# Mutating a minibinder against a Nocardia Fur family regulator

The target is a Fur family transcriptional regulator from Nocardia.

Target sequence: MVGEYVTPPGMLRWTRQRELIVSTLDAQRGFTTVQELHAQLRREGHRVGISTVYRTLGELERAQRLDVVRQETGERRYQLRRSPRHRHHLICRECGGSAVLDADVVEEWIDELPQITGFTDIRHTLELNGVCTRCLASRHEREC

Starting binder sequence: GIDLEVRFTLRDAQGRVLDVRDLPLRVRDAPEPVYRIPVRLYVESANGPLRVEAEILRQRYRPQ

The two are predicted to dock like this:
């Protein structure tokens, strides 16, 4: 097992790159290719290599977090499969810094909705994306 | 972290309020305050679209 020594990359960077890719994928709403996703990340000013995008999508696919389709050209397209459990995040949409969101009370409320409303087959998605104070200040400052 | 109290207002397709809840959310291990946090909750059902509005009632940062 290769993972017996876990040397995470700088936790913020590694977490940021993954969260950036997932957030961008989530915003696409449709199926996207690795190339399209990478190009979008670059247009947004993020320095994420295409190999990182491939690796991250592979990890998500192995975790069953993606729907994958194969086009006639052989090109694969991806869409984020929603997971309602445990790991919602607040993400700074500028730097990709992220933090775990504890929202169990929202999950409990969603579970009550059939009783409250009479509606059936209820599904939900919870998103928190913000801009941290540092990024707001940095956007108005010139880089050295 | 960041403590949030968020008011969720659930409406049907006609805009009728079906429920209102003030719910505490906690962002663990936030390294700094976060500004302009849009909270979005999307709810779908077999009986038609449900609309959820979210209003942040309170936001507090505790440097921990």
């Amino acid at each position: 097992m290769v993972g017996e020594y876990v040397t995470p990359p700088g936790m913020l960077r590694w977490t940021r790159q993954r969260e950036l890719i997932v957030s961008t994928l989530d915003a696409q709403r449709g199926f996207t290719t690795v190339q399209e996703l990478h190009a979008q990340l670059r247009r947004e000013g993020h320095r994420v290599g295409i190999s990182t995008v491939y690796r991250t999508l592979g990890e998500l696919e192995r975790a069953q977090r993606l729907d994958v389709v194969r086009q006639e050209t052989g090109e694969r397209r991806y869409q984020l499969r929603r997971s309602p459990r445990h790991r919602h995040h607040l993400i700074c949409r500028e730097c990709g810094g992220s933090a775990v969101l504890d929202a169990d009370v929202v999950e409990e409320w969603i579970d009550e909705l059939p009783q409250i409303t009479g509606f059936t087959d209820i599904r939900h998605t919870l998103e928190l994306n913000g801009v941290c104070t540092r990024c707001l200040a940095s956007r108005h400052e010139r880089e050295c | 972290g960041i403590d949030l109290e968020v008011r969720f207002t659930l409406r049907d397709a006609q805009g009728r309020v079906l429920d209102v809840r003030d719910l505490p959310l906690r962002v663990r291990d936030a390294p700094e305050p976060v500004y302009r946090i849009p909270v979005r909750l999307y709810v779908e059902s077999a009986n038609g679209p449900l609309r959820v509005e979210a209003e942040i009632l309170r936001q507090r940062y505790r440097p921990q």

All structures here are computed, and every change in binding is a prediction rather than a measurement.

## 1. Leu41Phe and Val43Met

The first design carries Leu41Phe and Val43Met in the binder's third strand, and it is superior by the score to the starting sequence. Phe41 keeps the leucine's target partners: Val106, Trp109, Ile110, His124 and Leu126. Val43 only grazes the target, whereas Met43 rests against Trp109, Ile110 and Leu113 on its helix. Larger side chains probably fill this hydrophobic surface better, though neither can be credited alone. Both are carried forward in what is now the current lead.

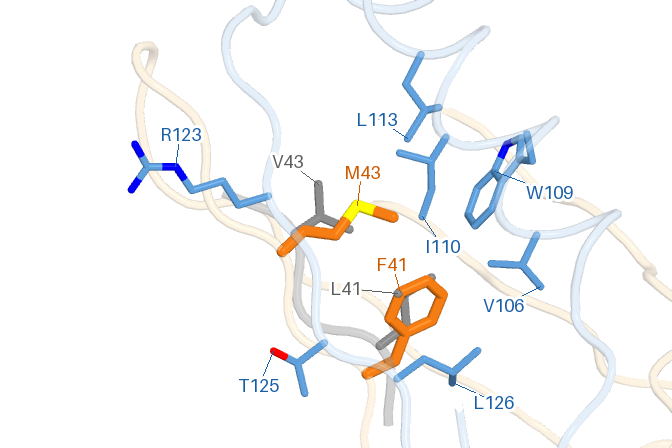
Leu41Phe and Val43Met, with old side chains gray, new ones orange, and target residues including Val106, Trp109, Ile110 and Leu113 blue. These views use one predicted model apiece and draw its polar contacts as dashes; the text follows the consensus of the predictions, so the two can differ.

## 2. Arg21Ala and Asn47Met

With Arg21Ala in the second strand and Asn47Met in a loop, the design is inferior to the current lead by the score. Ala21 still touches the target's Trp109 but has no salt bridge to Glu112. Met47 stays against target Phe119 but gives up the hydrogen bonds to Thr120. Either polar loss could contribute.

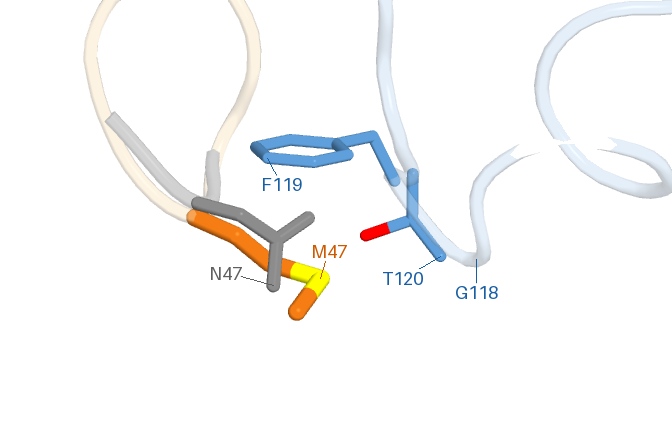
Asn47Met beside target Gly118, Phe119 and Thr120.

## 3. Arg36Gly and Ile37Met

The loop mutations Arg36Gly and Ile37Met leave the score about level. Arg36 makes little contact to begin with, and Gly36 forms a hydrogen bond from its backbone to the target's Arg93. Position 37 swaps target Leu128 for Leu90, plausibly an even hydrophobic trade. Neither mutation is kept.

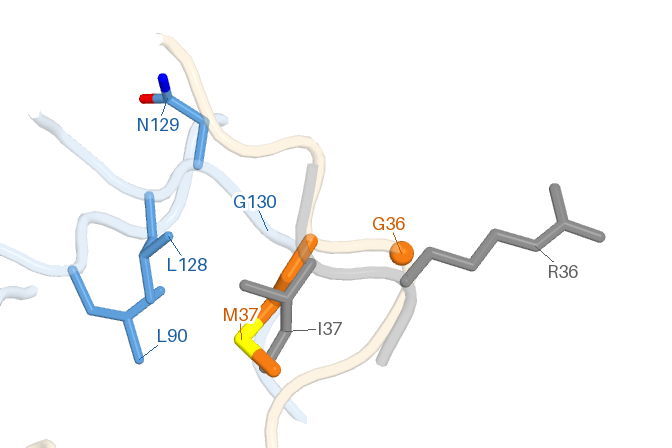
Arg36Gly and Ile37Met with target Leu90, Leu128, Asn129 and Gly130.

## 4. Asn47Ala and Leu50Ile

Pairing Asn47Ala with Leu50Ile gives a design on a par with the current lead. In the loop after the third strand, Ala47 lets go of the target's Phe119 and Thr120, while Ile50 holds Phe119 and also reaches Ile122. Either the Asn47 hydrogen bonds matter little or the new packing offsets their loss.

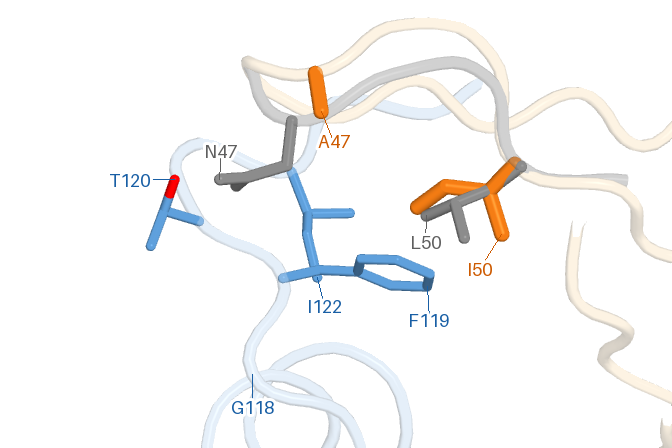
Asn47Ala and Leu50Ile near target Phe119, Thr120 and Ile122.

## 5. Met43Tyr and Leu50Phe

Met43Tyr and Leu50Phe together are far inferior by the score. Tyr43 loses the methionine's contacts with target Trp109, Ile110 and Leu113 and merely brushes Thr125, while Phe50 moves from target Phe119 to Thr117. The binder's Leu10, Leu18 and Leu23 also lose helix contacts. One or both rings may be too bulky, displacing the binder along this face.

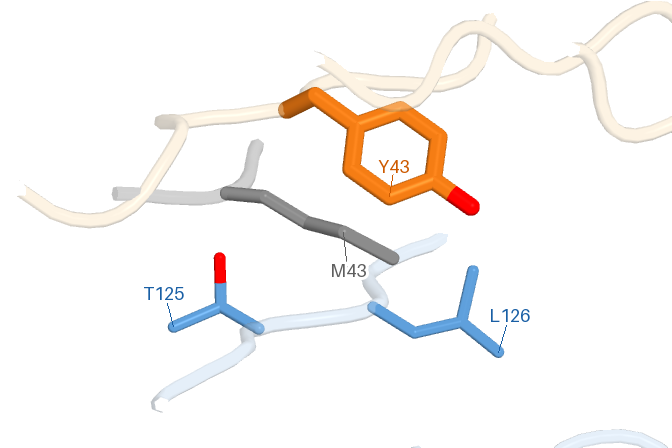
Met43Tyr with target Thr125 and Leu126, the old binder overlaid on the new pose.

## 6. Phe8His and Leu23Lys

This design puts Phe8His in the first strand and Leu23Lys in the second, and by the score it is greatly inferior. Both original residues lie against the target's Val106 and Trp109. His8 retains only Trp109, and Lys23 only the leucine's contact with target Val105. Polar side chains appear poorly suited to this nonpolar helix face, although their separate effects are unknown.

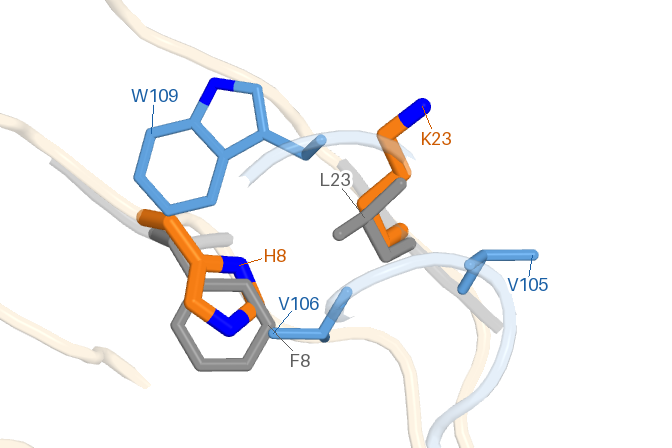
Phe8His and Leu23Lys beside target Val105, Val106 and Trp109.

## 7. Tyr35Arg

On its own, the loop mutation Tyr35Arg proves inferior by the score. Tyr35 leans on the target's Leu136 and makes a main-chain hydrogen bond with Val131, whereas Arg35 scarcely meets either. The ring may help hold the loop where the backbones can pair.

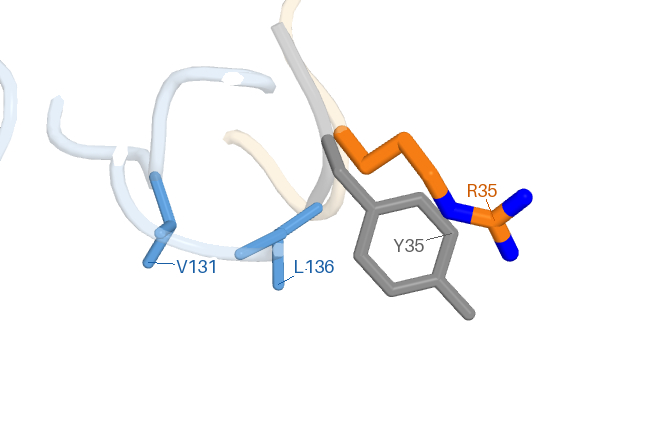
Tyr35Arg with target Val131 and Leu136.

## 8. Tyr42Gln

Tyr42Gln makes no appreciable difference to the score. Either residue joins the third strand to the target's Thr125 through a backbone hydrogen bond, which suggests that the side chain matters little here. The current lead stands.

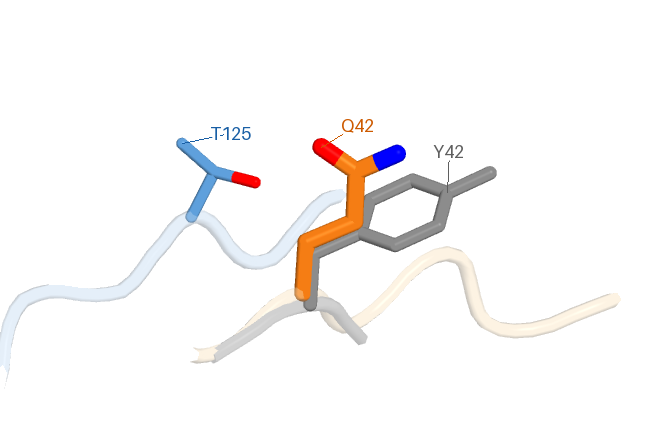
Tyr42Gln next to target Thr125.

## 9. Phe8Trp and Ser45Ala

Combining Phe8Trp with Ser45Ala yields a design that is inferior by the score. Trp8 keeps target Val106 and Trp109 and adds Leu126, while Ala45, in a loop, keeps target Phe119 but loses Ile122. The binder's Phe41 also parts from Trp109, and its Pro38 loses a backbone hydrogen bond to target Asn129. The larger ring might be crowding its neighbours.

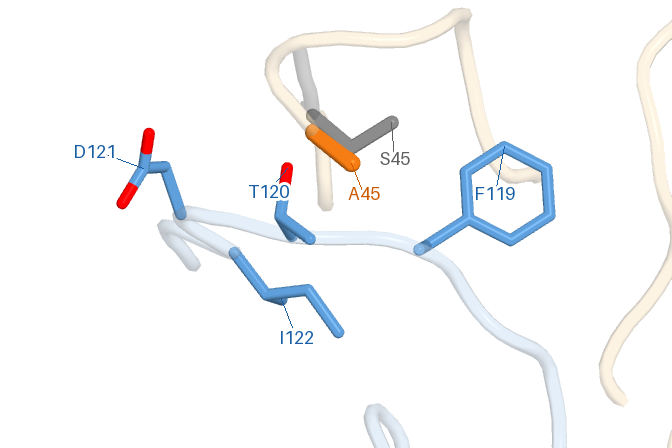
Ser45Ala with target Phe119, Thr120, Asp121 and Ile122.

## 10. Arg21Phe

The single mutation Arg21Phe is inferior by the score, and by a wide margin. Phe21 still meets the target's Trp109, but the salt bridge to Glu112 is gone. In addition, binder Asp19 loses target Ile116, and binder Tyr35 loses target Val131 and Leu136. The penalty may reflect this wider disturbance more than the missing charge.

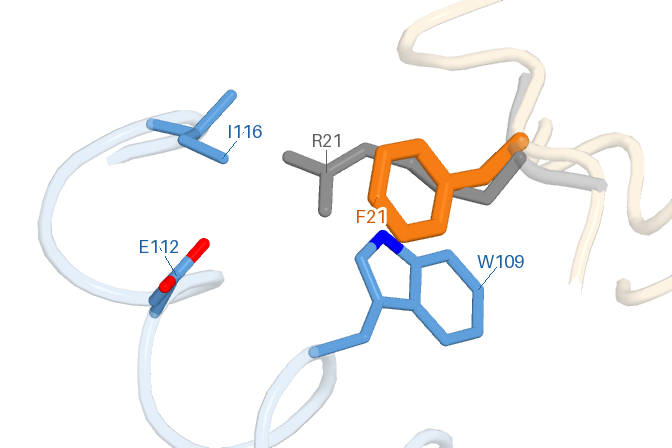
Arg21Phe near target Trp109, Glu112 and Ile116.

## 11. Ser45Ala

Tested alone, Ser45Ala roughly ties with the current lead and is not kept. Ala45 again holds target Phe119 and loses Ile122, evidently at little net cost. This points to Phe8Trp as the likelier liability in design 9.

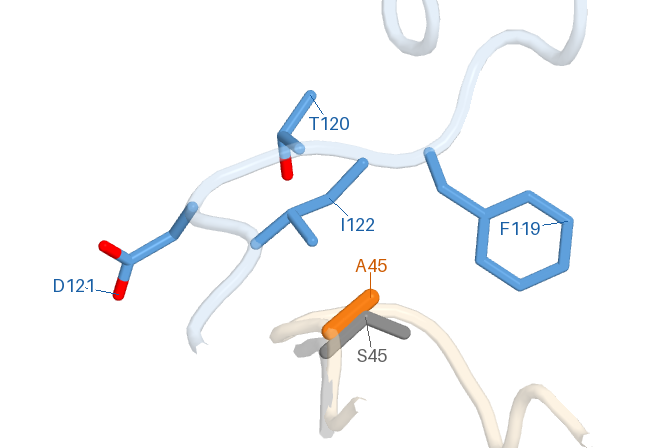
Ser45Ala alongside target residues Phe119 through Ile122.

## 12. Arg21Trp and Pro38Trp

With Arg21Trp and Pro38Trp, the score is essentially unchanged. Trp21 touches the target's Trp109 without bridging to Glu112. Trp38, in the third strand, keeps the backbone bond to target Asn129 and also lies against that residue, and binder Glu32 gains hydrogen bonds to target Thr133 and Arg134. These gains may compensate, or tryptophan may simply be tolerated at position 21. Either way, the salt bridge is not indispensable.

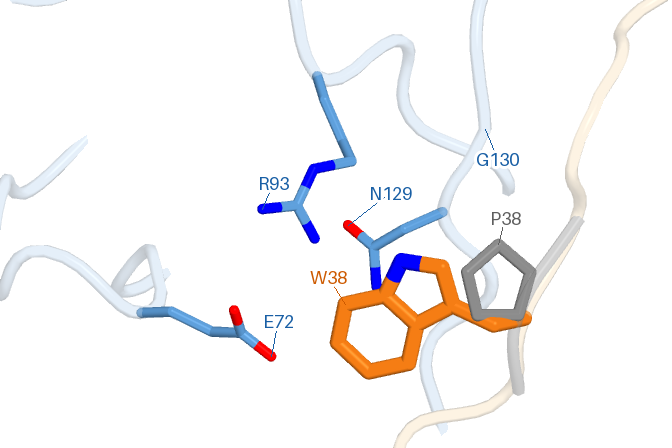
Pro38Trp with target Glu72, Arg93, Asn129 and Gly130.

## 13. Arg36Pro

Arg36Pro is neither superior nor inferior by the score. Proline, like arginine, only skims the target's Arg93 and Asn129 through Val131, so there seems to be little at this loop position to lose.

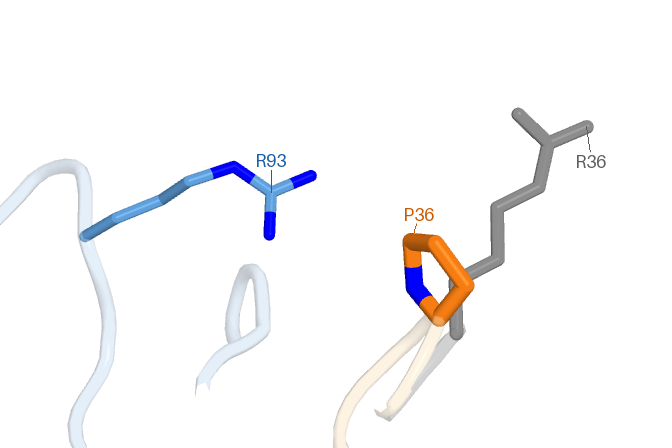
Arg36Pro beside target Arg93.

## 14. Glu32Arg and Tyr42Val

A design with Glu32Arg and Tyr42Val scores about the same as the current lead. Glu32, in a loop, rests on target Thr133, whereas Arg32 lies against target Arg134, where packing may offset the repulsion between like charges. Val42 preserves the backbone bond to target Thr125, as glutamine does.

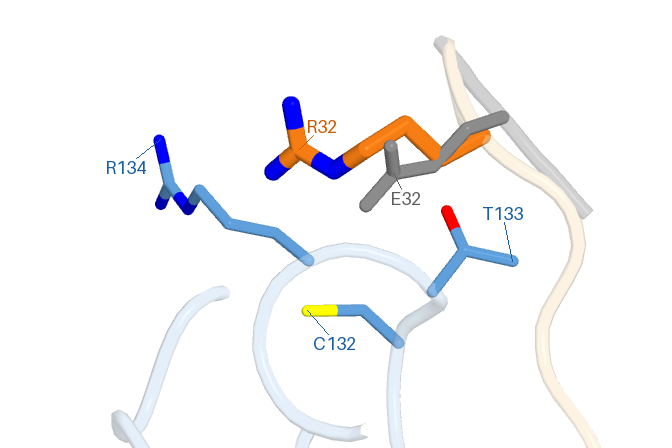
Glu32Arg with target Cys132, Thr133 and Arg134.

## 15. Ile2Val and Arg28Met

Ile2Val in the first strand and Arg28Met in a loop make the design inferior by the score. Val2 loses a faint contact with the target's Leu90. Met28 keeps the backbone bond to target Val100 and adds packing against Val100 and Asp102. However, binder Val34 separates from target Gly130, and binder Tyr35 loses its backbone bond to Val131. That loosening may be the cause, but it cannot be assigned to either mutation.

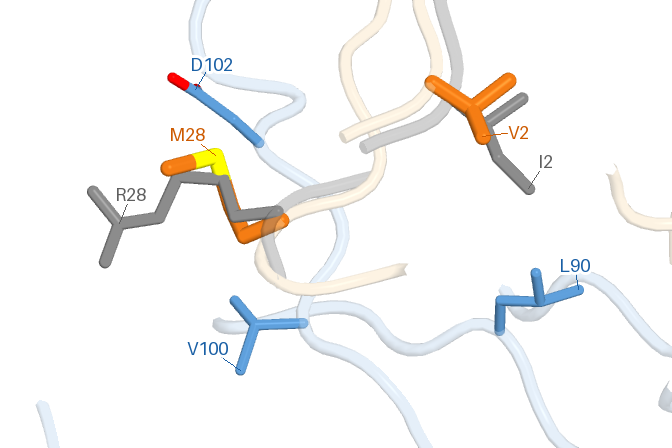
Ile2Val and Arg28Met near target Leu90, Val100 and Asp102.

## 16. Asp19Val

Asp19Val, in the second strand, comes out inferior by the score. Asp19 forms a hydrogen bond to the target's Trp109 and touches Ile116, whereas Val19 offers only nonpolar contact with Trp109. Binder Leu10 also loses that tryptophan. A hydrogen-bond acceptor here may help position the indole ring.

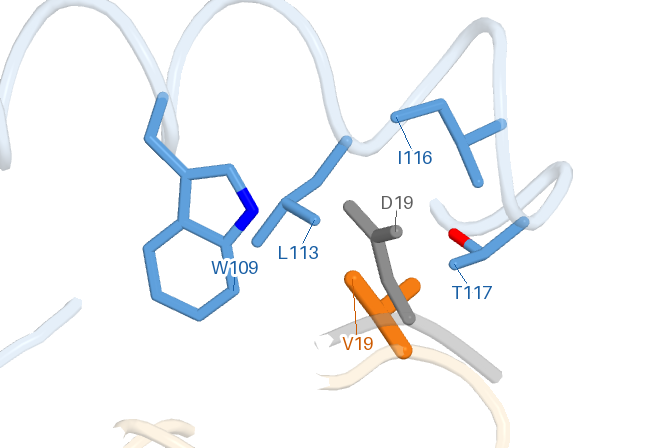
Asp19Val with target Trp109, Leu113, Ile116 and Thr117.

## 17. Arg36Met and Glu44Gln

After Arg36Met and Glu44Gln, the score holds steady and the current lead is retained. Met36 is as loosely engaged as the arginine. Gln44 maintains the third strand's backbone pairing with target Arg123 and adds another hydrogen bond to it, with no evident benefit.

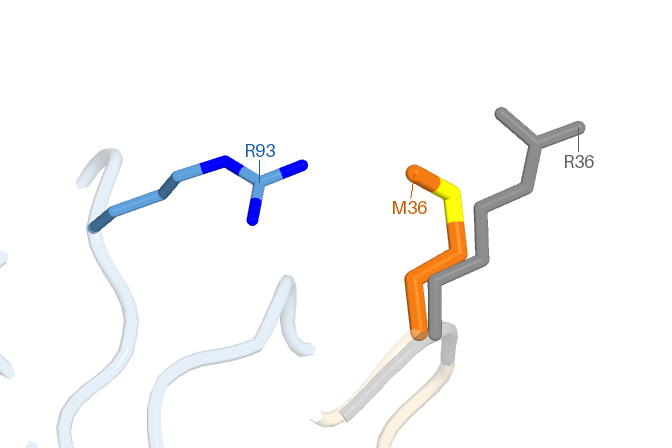
Arg36Met next to target Arg93.

## 18. Asp19Phe

The Asp19Phe design is inferior to the current lead by the score. Phe19 spreads across the target's Trp109, Leu113 and Ile116 but lacks the aspartate's hydrogen bond. Meanwhile binder Leu10 loses Trp109 and Leu113, and binder Leu18 loses target Thr117. As with valine, added hydrophobic contact seems not to repay the missing bond and the disturbed neighbours.

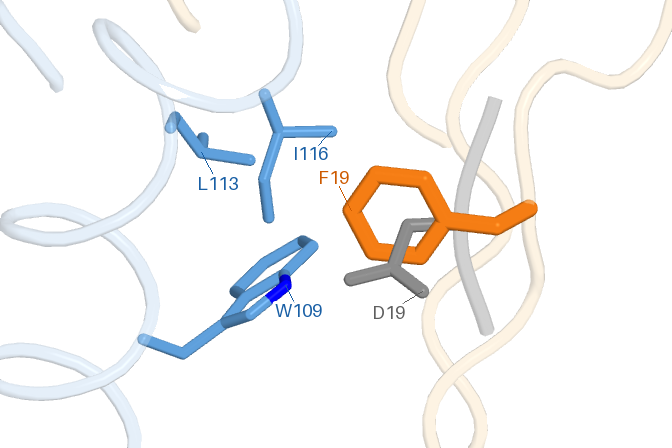
Asp19Phe beside target Trp109, Leu113 and Ile116.

## 19. Pro38Glu

Pro38Glu is superior by the score, and this design becomes the current lead. Glu38 makes the same backbone hydrogen bond to the target's Asn129 as proline, so its own contacts do not explain the gain. The preceding binder loop does engage more: Val34 meets target Val131, Tyr35 meets target Thr133, and the Arg36 backbone bonds to target Arg93. These contacts also appear in designs that score level, so the cause remains uncertain.

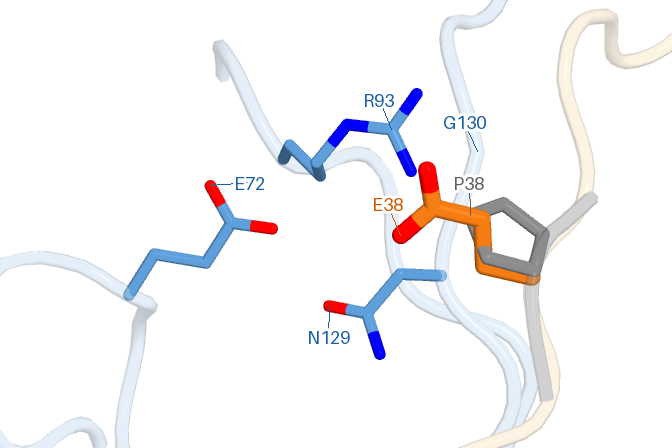
Pro38Glu with target Glu72, Arg93, Asn129 and Gly130.

## The final design and what the target favors

The best design overall is design 19, which carries Pro38Glu, Leu41Phe and Val43Met. It is far superior to the start by the score, and its interface is predicted with confidence.

Final binder sequence: GIDLEVRFTLRDAQGRVLDVRDLPLRVRDAPEPVYRIEVRFYMESANGPLRVEAEILRQRYRPQ

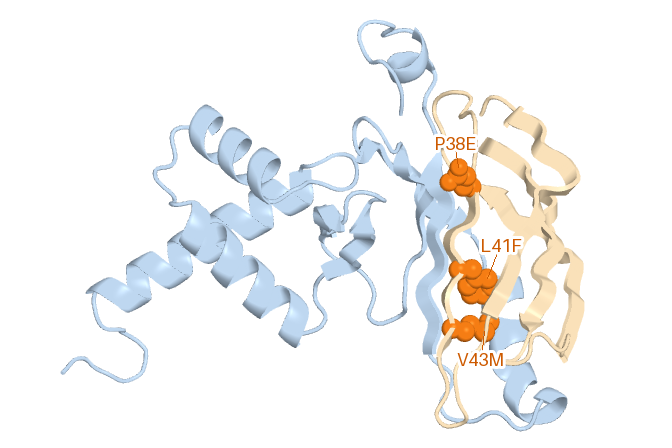
The whole final complex, with the target pale blue, the binder pale orange, and the side chains changed from the start as orange spheres.

The predictions favor a hydrophobic face against the target helix bearing Val106, Trp109, Ile110 and Leu113. The binder supplies it with Phe41 and Met43, supported by Phe8, Leu10 and Leu23. Fit appears to matter as much as size: designs with polar residues at 8 and 23, tryptophan at 8, or aromatic rings at both 43 and 50 all lose predicted binding.

At the rim of that face, the predictions prefer binder Asp19, hydrogen-bonded to target Trp109, over valine or phenylalanine. Arginine suits position 21, opposite target Glu112. Phenylalanine is best avoided there, although tryptophan is tolerated alongside Pro38Trp.

The modelled interface also rests on backbone pairing between binder positions 38, 40, 42 and 44 and the target strand from Arg123 to Asn129. Glutamate is favored over proline at 38, and tyrosine over arginine at 35, where the pairing extends to target Val131. Binder positions 32, 36, 42, 44 and 45 accept the substitutions tried, so the predictions leave room for variation there, provided the backbone pairing and helix packing stay intact.